Side-chain swaps in a minibinder against ZnuA

The target was ZnuA, the high-affinity zinc uptake system protein from Enterobacteriaceae.

Target sequence: MPQSRARLDANLKDFEANLATTDKQVANELAPVKGKGYFVFHDAYGYYEKHYGLTPLGHFTVNPEIQPGAQRLHQIRTQLVEQKATCVFAEPQFRPAVVESVARGTTVRMGTLDPLGTNIQLSKESYPAFLTQLATQYASCPERR

Starting minibinder sequence: SNSSLIELLLILIIVAVKDYLYAPGSKKIKEHAAEMIELNSGISKEEFLKEVEEAKEKKLSEEEIEERFKKILESQ

A model of the two together, with the target as the first chain:
Amino acid sequence: MPQSRARLDANLKDFEANLATTDKQVANELAPVKGKGYFVFHDAYGYYEKHYGLTPLGHFTVNPEIQPGAQRLHQIRTQLVEQKATCVFAEPQFRPAVVESVARGTTVRMGTLDPLGTNIQLSKESYPAFLTQLATQYASCPERR
Amino acid sequence: SNSSLIELLLILIIVAVKDYLYAPGSKKIKEHAAEMIELNSGISKEEFLKEVEEAKEKKLSEEEIEERFKKILESQ
């Protein structure tokens, strides 16, 4: 299979180069987000955040199938105000009304993150597109100010 | 070494693991995540699912899951 190996190696090189370019572009787009206070809906983004130097103030739930209770929502609202959060991020497939209700009556804006990347066509370019989409979504909320 | 590439691939993998374990919804959505992993990392769906099930069974931490997938990527 030497010809197949050579083709795989060339494709991997192209993928690595594209990903390295994408990574740099994402880091640049996220630079204004660093140091901004935000909440995410569920705790799925930790590796992405760690890599790009983002630190969320918290999350609504660990398991998005489990609705946060009233006490948890009150704690989050209190944290949003006390920690001067800029944004809360909902997700397209979960109950945005819960996130909106927590932000109501505060200066906090609501954005959207899609951890599933389900709108991204499956291909060897899916991962660069996923990284880029998340960066745009993270930046969309604080950038309004 | 390709530590920068491995770190970027781990971002995809860990998001997909949490997505697979905790995403509400259909088998179709979970298959989407596994397919994205295979197409972009070279880890087969079978190996990915095996590792996810073992992580659930053993209640592995995110750091432990990371180390396991890092070793798989380094072995490729």

Nothing here was tested at the bench: all structures and effects on binding are computed predictions.

The first variant combined two binder swaps, L8->E and L9->E, and was predicted to be strongly deleterious. In the starting design, both leucines sat on helix 1, with L8 against the target's L19, D23 and H51, and L9 against its Y127. The variant could not be placed reliably on the target, probably because two negative charges suited this largely nonpolar patch poorly, especially beside the acidic D23.

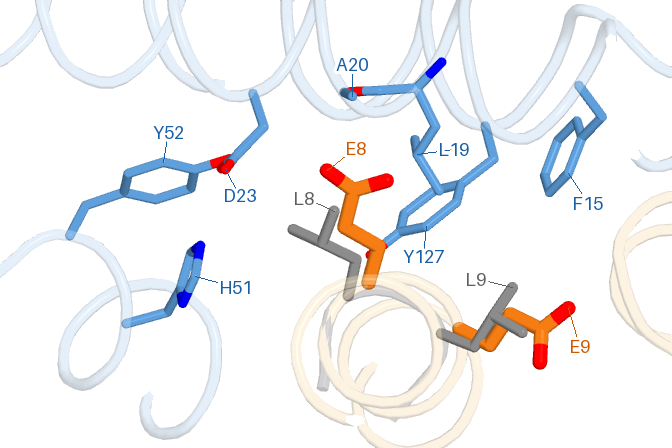
L8->E and L9->E laid onto the earlier pose near target L19, D23, H51 and Y127, with old side chains gray, new ones orange and target residues blue. The close-ups each come from a single predicted structure, whose polar contacts are dashed; a bond that most other predictions lack is treated as absent in the text.

Pairing L8->F with E35->I was expected to give a weaker binder than the start. E35, on helix 2, had rested against target L122. No dependable binding arrangement emerged, so the new contacts were unknown. Phenylalanine may have been too bulky for the leucine's space, though either swap could have been responsible.

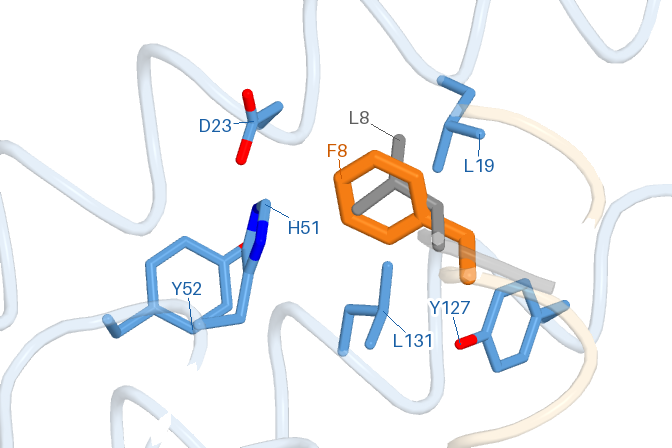
L8->F among target L19, D23, H51 and Y127.

I11->R and I14->Q, both on helix 1, were predicted to destabilize the complex severely. I11 had nestled among the target's Y47, Y48 and H51, and I14 had also leaned on Y47. The variant's position on the target was uncertain, but these rings plausibly favored hydrophobic partners over charged or polar ones.

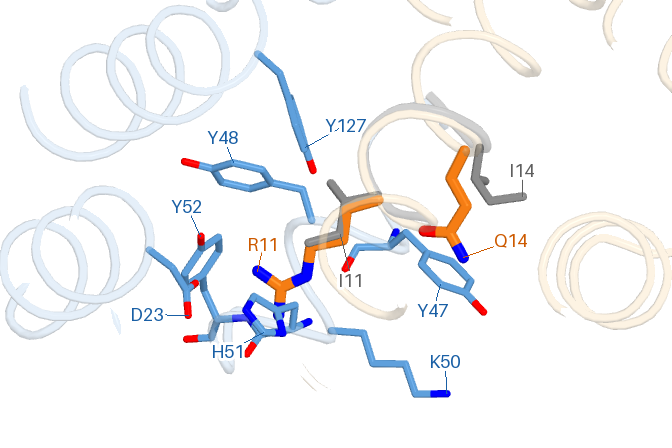
I11->R and I14->Q overlaid on the earlier pose, beside target Y47, Y48 and H51.

The swap A16->F was predicted to be beneficial, and this variant became the best design so far. The alanine, on helix 1, had made no lasting contact, whereas the phenylalanine reached the target's P115, L116 and F130. Filling that hydrophobic space apparently outweighed losses elsewhere, including a hydrogen bond from binder E7 to target H51.

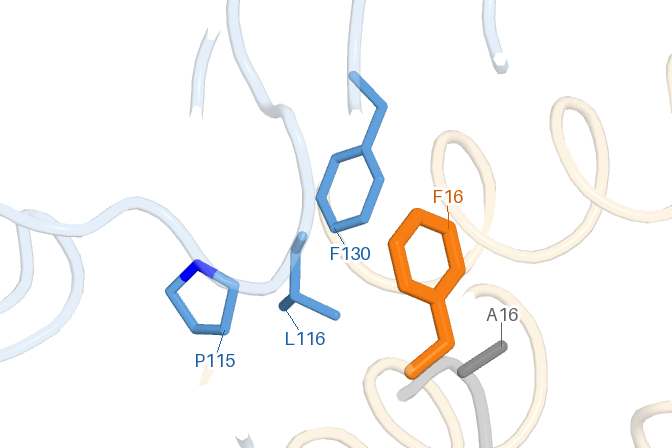
A16->F next to target P115, L116 and F130.

Made on that design, F16->Y was predicted to destabilize the complex, so phenylalanine stayed. Tyrosine still met target L116 and F130 and added a hydrogen bond to the L116 backbone, but lost contact with P115. The new bond may not have repaid the cost of taking a hydroxyl out of water.

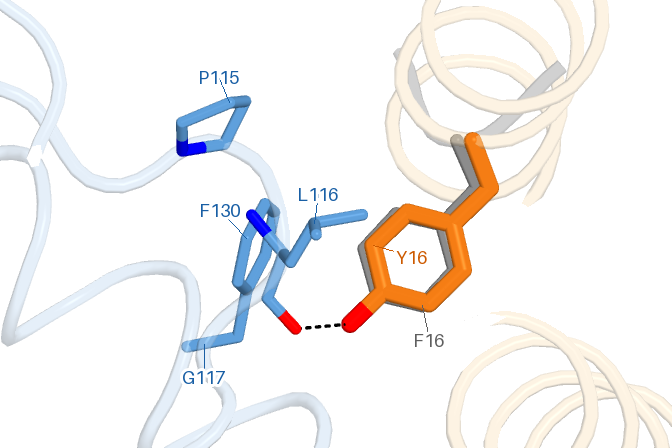
F16->Y with target P115, L116, G117 and F130.

With I14->M, the design was expected to be a much stronger binder, and the swap joined F16 in the best design so far. Both side chains lay against target Y47. Binder K18 now touched that ring too, while binder E62 eased away from it. Flexible, unbranched methionine may have fitted the ring better, but the contacts alone did not explain so large a gain.

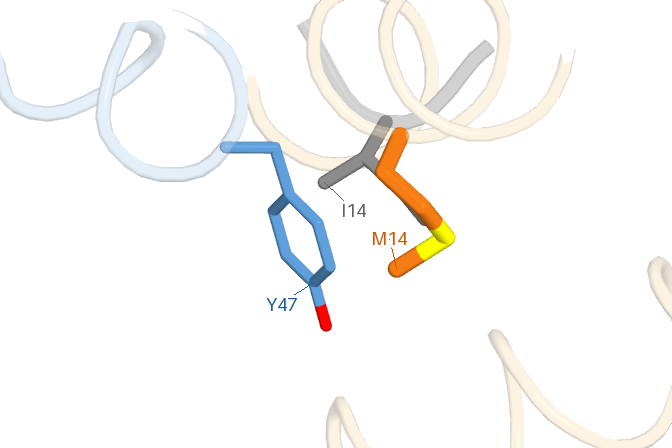
I14->M beside target Y47.

Together, F16->I and D19->V were predicted to be deleterious. Isoleucine kept the contact with target L116 but fell short of F130. Valine, further along helix 1, gave up the aspartate's hydrogen bond to target H42 and instead sat against H42, P115 and L116. Losing the aromatic ring was a plausible cause, although the two effects were not separated.

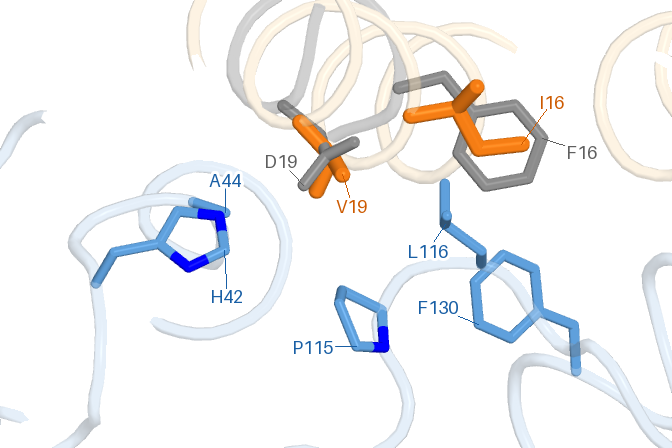
F16->I and D19->V near target H42, P115, L116 and F130.

A weaker binder was expected from E7->T with P24->K. Position 7, on helix 1, only grazed target H51 before and after. In the loop following that helix, lysine kept the proline's contact with target E65 and added a backbone hydrogen bond to it. These contacts did not account for the decline; perhaps the loop missed proline's rigidity.

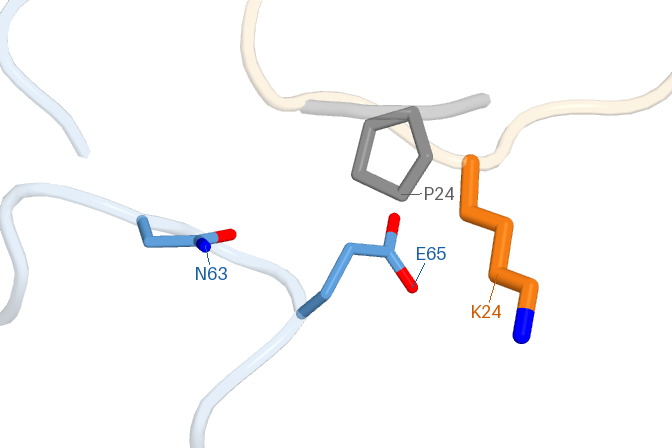
P24->K alongside target N63 and E65.

A23->G, in the same loop, was predicted to be neutral and was not kept. The alanine's contact with target P64 disappeared, while binder S3 gained a hydrogen bond to target H51 and binder M36 met target L122. The methyl group seemed to matter little on balance.

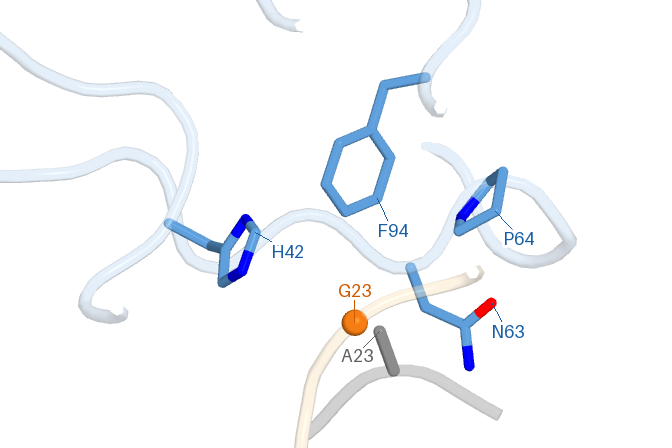
A23->G near target N63, P64 and F94.

L5->E was predicted to destabilize the complex. Near the beginning of helix 1, the leucine had lain against the target's F15 and E16. Glutamate merely brushed target L19, and binder L9 lost its hold on F15 as well. An acid was probably a poor match for an aromatic ring with an acidic neighbor.

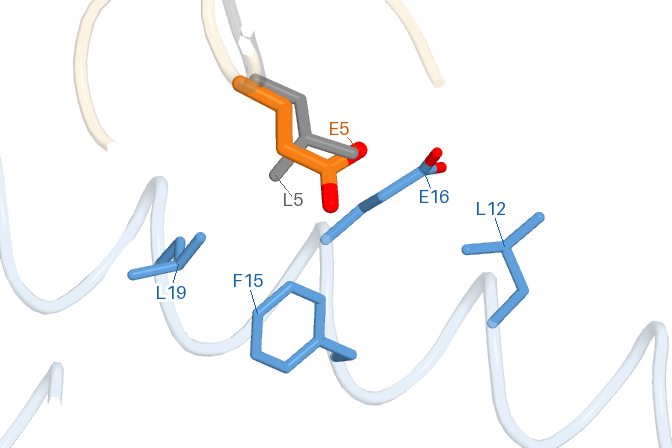
L5->E with target F15, E16 and L19.

The variant carrying L8->I and E62->I was expected to bind more weakly than the best design so far. I8 still touched target L19 and D23, but lost H51 and the backbone hydrogen bond to Y127. On helix 4, I62 made fuller contact with target Y47 than the glutamate had. The losses suggested that shape mattered at position 8, though the second swap may have contributed.

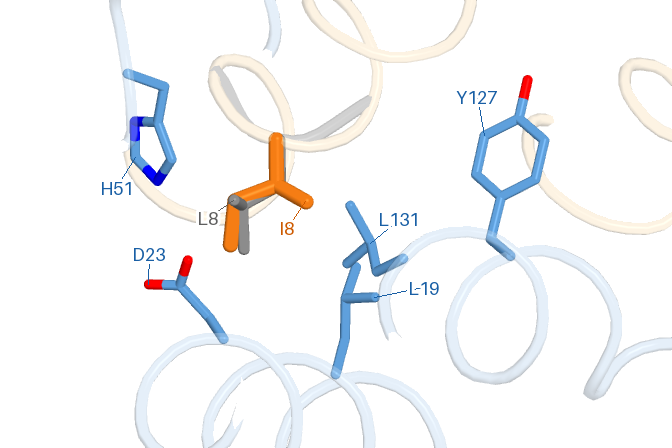
L8->I surrounded by target L19, D23, H51 and Y127.

Combining L8->E with D19->V was predicted to be highly deleterious. The binder shifted, leaving E8 without a stable partner and moving V19 to target Y127, away from H42 and L116. The salt bridge between binder K18 and target D43 also broke. This fitted the idea that L8 anchored helix 1, without isolating its role.

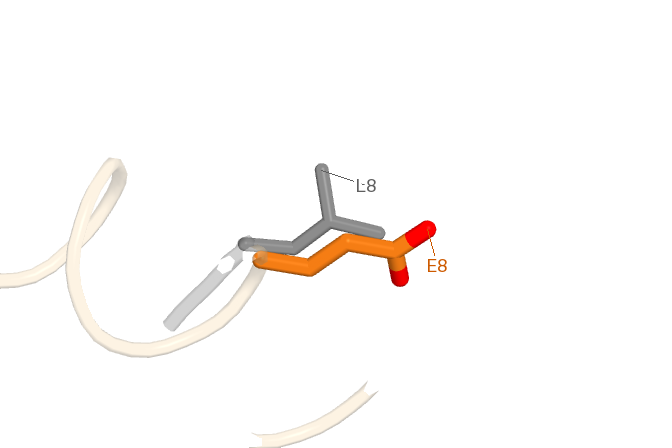
L8->E, with the old binder laid onto the new pose and no target residue close enough to draw.

L8->Q and F16->S were predicted to destabilize the complex greatly. Glutamine stayed in the leucine's site and formed hydrogen bonds to the target's D23, H51 and Y127, while serine lost the ring's contacts with target L116 and F130. The extra polar bonds apparently could not make up for removing two hydrophobic side chains.

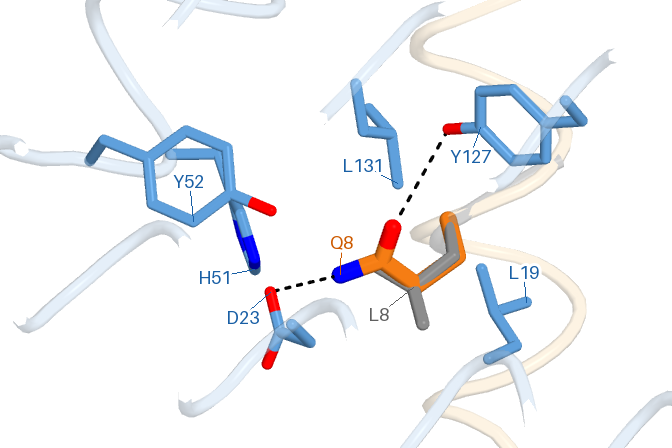
L8->Q among target L19, D23, H51 and Y127.

A much weaker binder was expected when M14->V was paired with V15->A. V14 still reached target Y47, but binder K18 no longer did. Next along helix 1, V15 had lightly touched the target's A44, Y45, Y48, P115 and F130, and alanine skimmed only A44. Shortening both side chains probably loosened the fit.

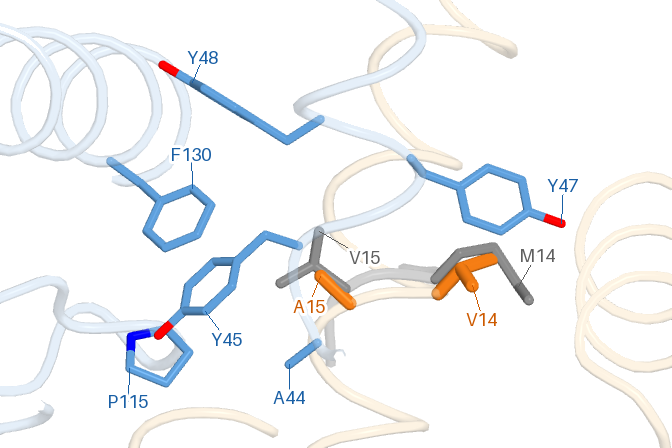
M14->V and V15->A near target A44, Y45, Y47, Y48, P115 and F130.

On helix 4, E66->L was predicted to be deleterious. Leucine remained against target Y47 but could not reproduce the glutamate's hydrogen bond to it. This suggested that the tyrosine benefited from a polar partner as well as nonpolar cover for its ring.

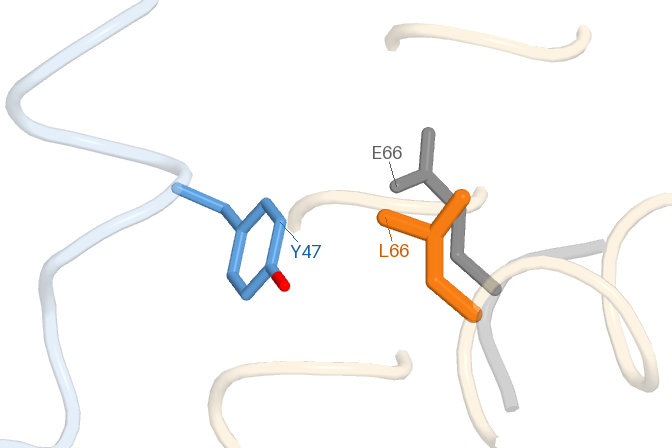
E66->L beside target Y47.

M14->S was predicted to destabilize the complex sharply. Serine still touched target Y47, while binder K18 lost its contact with that residue. A small polar side chain presumably covered much less of the ring than methionine had.

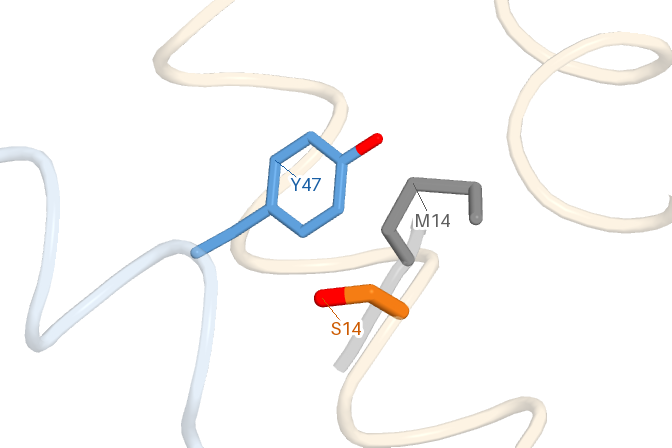
M14->S next to target Y47.

With L8->D and H32->E, the design was expected to be a far weaker binder. H32, on helix 2, had hydrogen-bonded to the backbone of target G117 and I120 and rested on T118 and L122. No trustworthy placement was found for the variant. Aspartate may have been repelled by target D23, and glutamate would have lacked histidine's ability to donate hydrogen bonds.

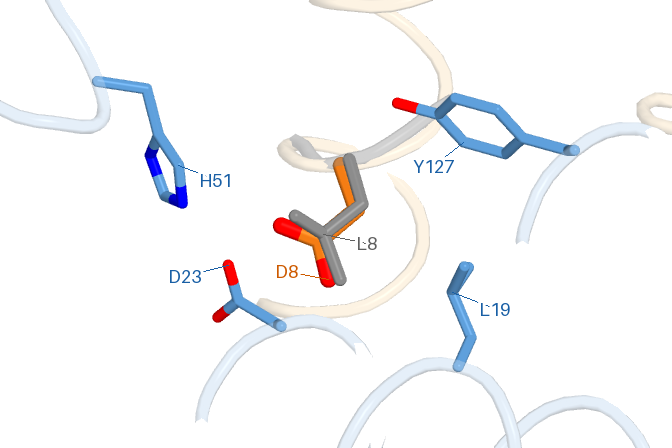
L8->D laid onto the earlier pose, near target L19, D23, H51 and Y127.

D19->V together with G25->Y was predicted to stabilize the complex, and both swaps entered the best design so far. Valine lost the hydrogen bond to target H42 and settled against P115 and L116. In the loop, glycine had scarcely reached target E65, whereas tyrosine hydrogen-bonded to E91 and lay against Q93, F94, P115 and L116. That broad new contact was a plausible source of the gain, but neither swap was tried alone. Binder K18 also left target Y47, suggesting that this contact was dispensable.

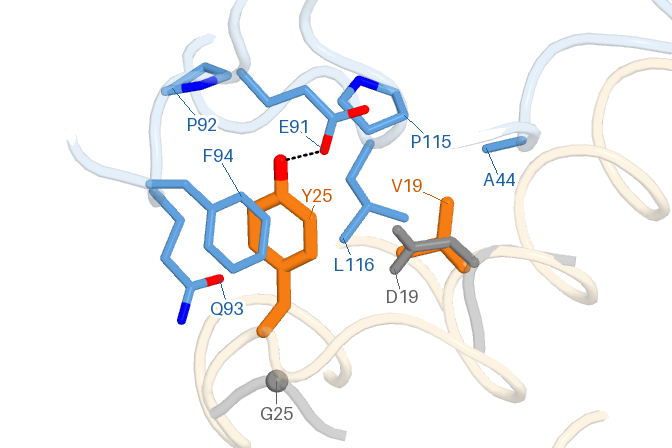
D19->V and G25->Y with target E91, Q93, F94, P115 and L116.

V15->W was predicted to be strongly deleterious and was not kept. Where valine had made only glancing contacts, tryptophan pressed against the target's Y45, Y48, P115, F130 and L134 and hydrogen-bonded to the P115 backbone. However, binder V19 lost target P115 and L116, and binder Y25 lost P115. The large ring seemed to gain its contacts by crowding its neighbors off the target.

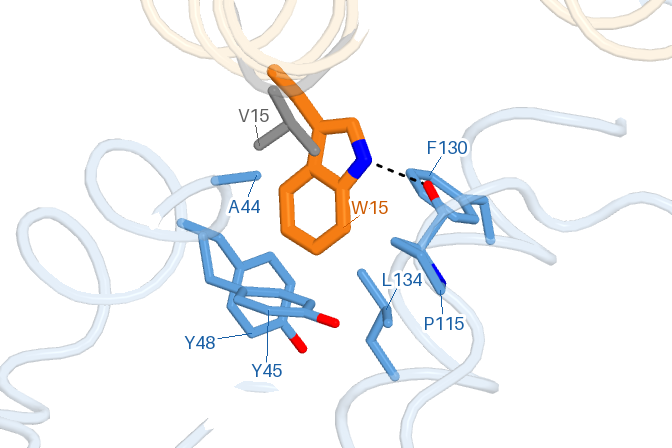
V15->W among target Y45, Y48, P115, F130 and L134.

The best design overall carried I14->M, A16->F, D19->V and G25->Y. It was expected to be a much stronger binder than the start, and its interface was modelled with confidence.

Final sequence: SNSSLIELLLILIMVFVKVYLYAPYSKKIKEHAAEMIELNSGISKEEFLKEVEEAKEKKLSEEEIEERFKKILESQ

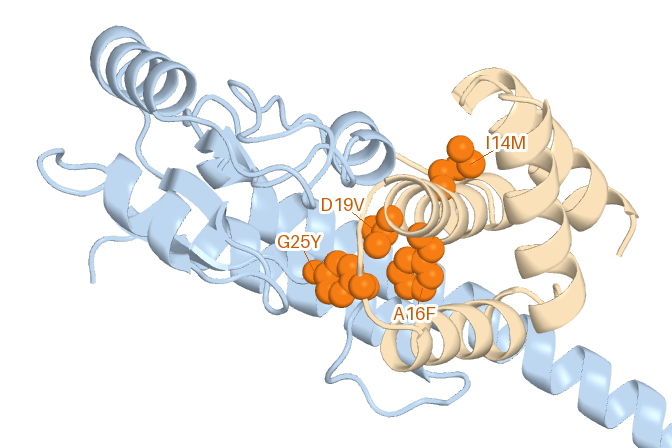
The whole final complex, with the target pale blue, the binder pale orange and the side chains that differ from the start as orange spheres.

The predictions favored a binder with a closely fitted hydrophobic face on helix 1. That meant leucines at positions 5, 8 and 9 for the target's F15, L19 and Y127, and isoleucine at 11 and methionine at 14 around its Y47. Phenylalanine was preferred at 16, reaching target L116 and F130, with a modest valine beside it at 15. Valine at 19 and tyrosine at 25 were favored as a pair around target P115 and L116.

Polar groups were retained where they had specific partners: binder E66 with target Y47, binder K18 with target D43, and binder H32 and N40 with the target backbone, although only E66 was probed alone. The predictions disfavored variants with acids or other polar residues at the hydrophobic anchors, any tested replacement for L8, short side chains at 14, or tryptophan at 15. Extra hydrogen bonds and contacts tended not to help when they came at the expense of existing hydrophobic fit.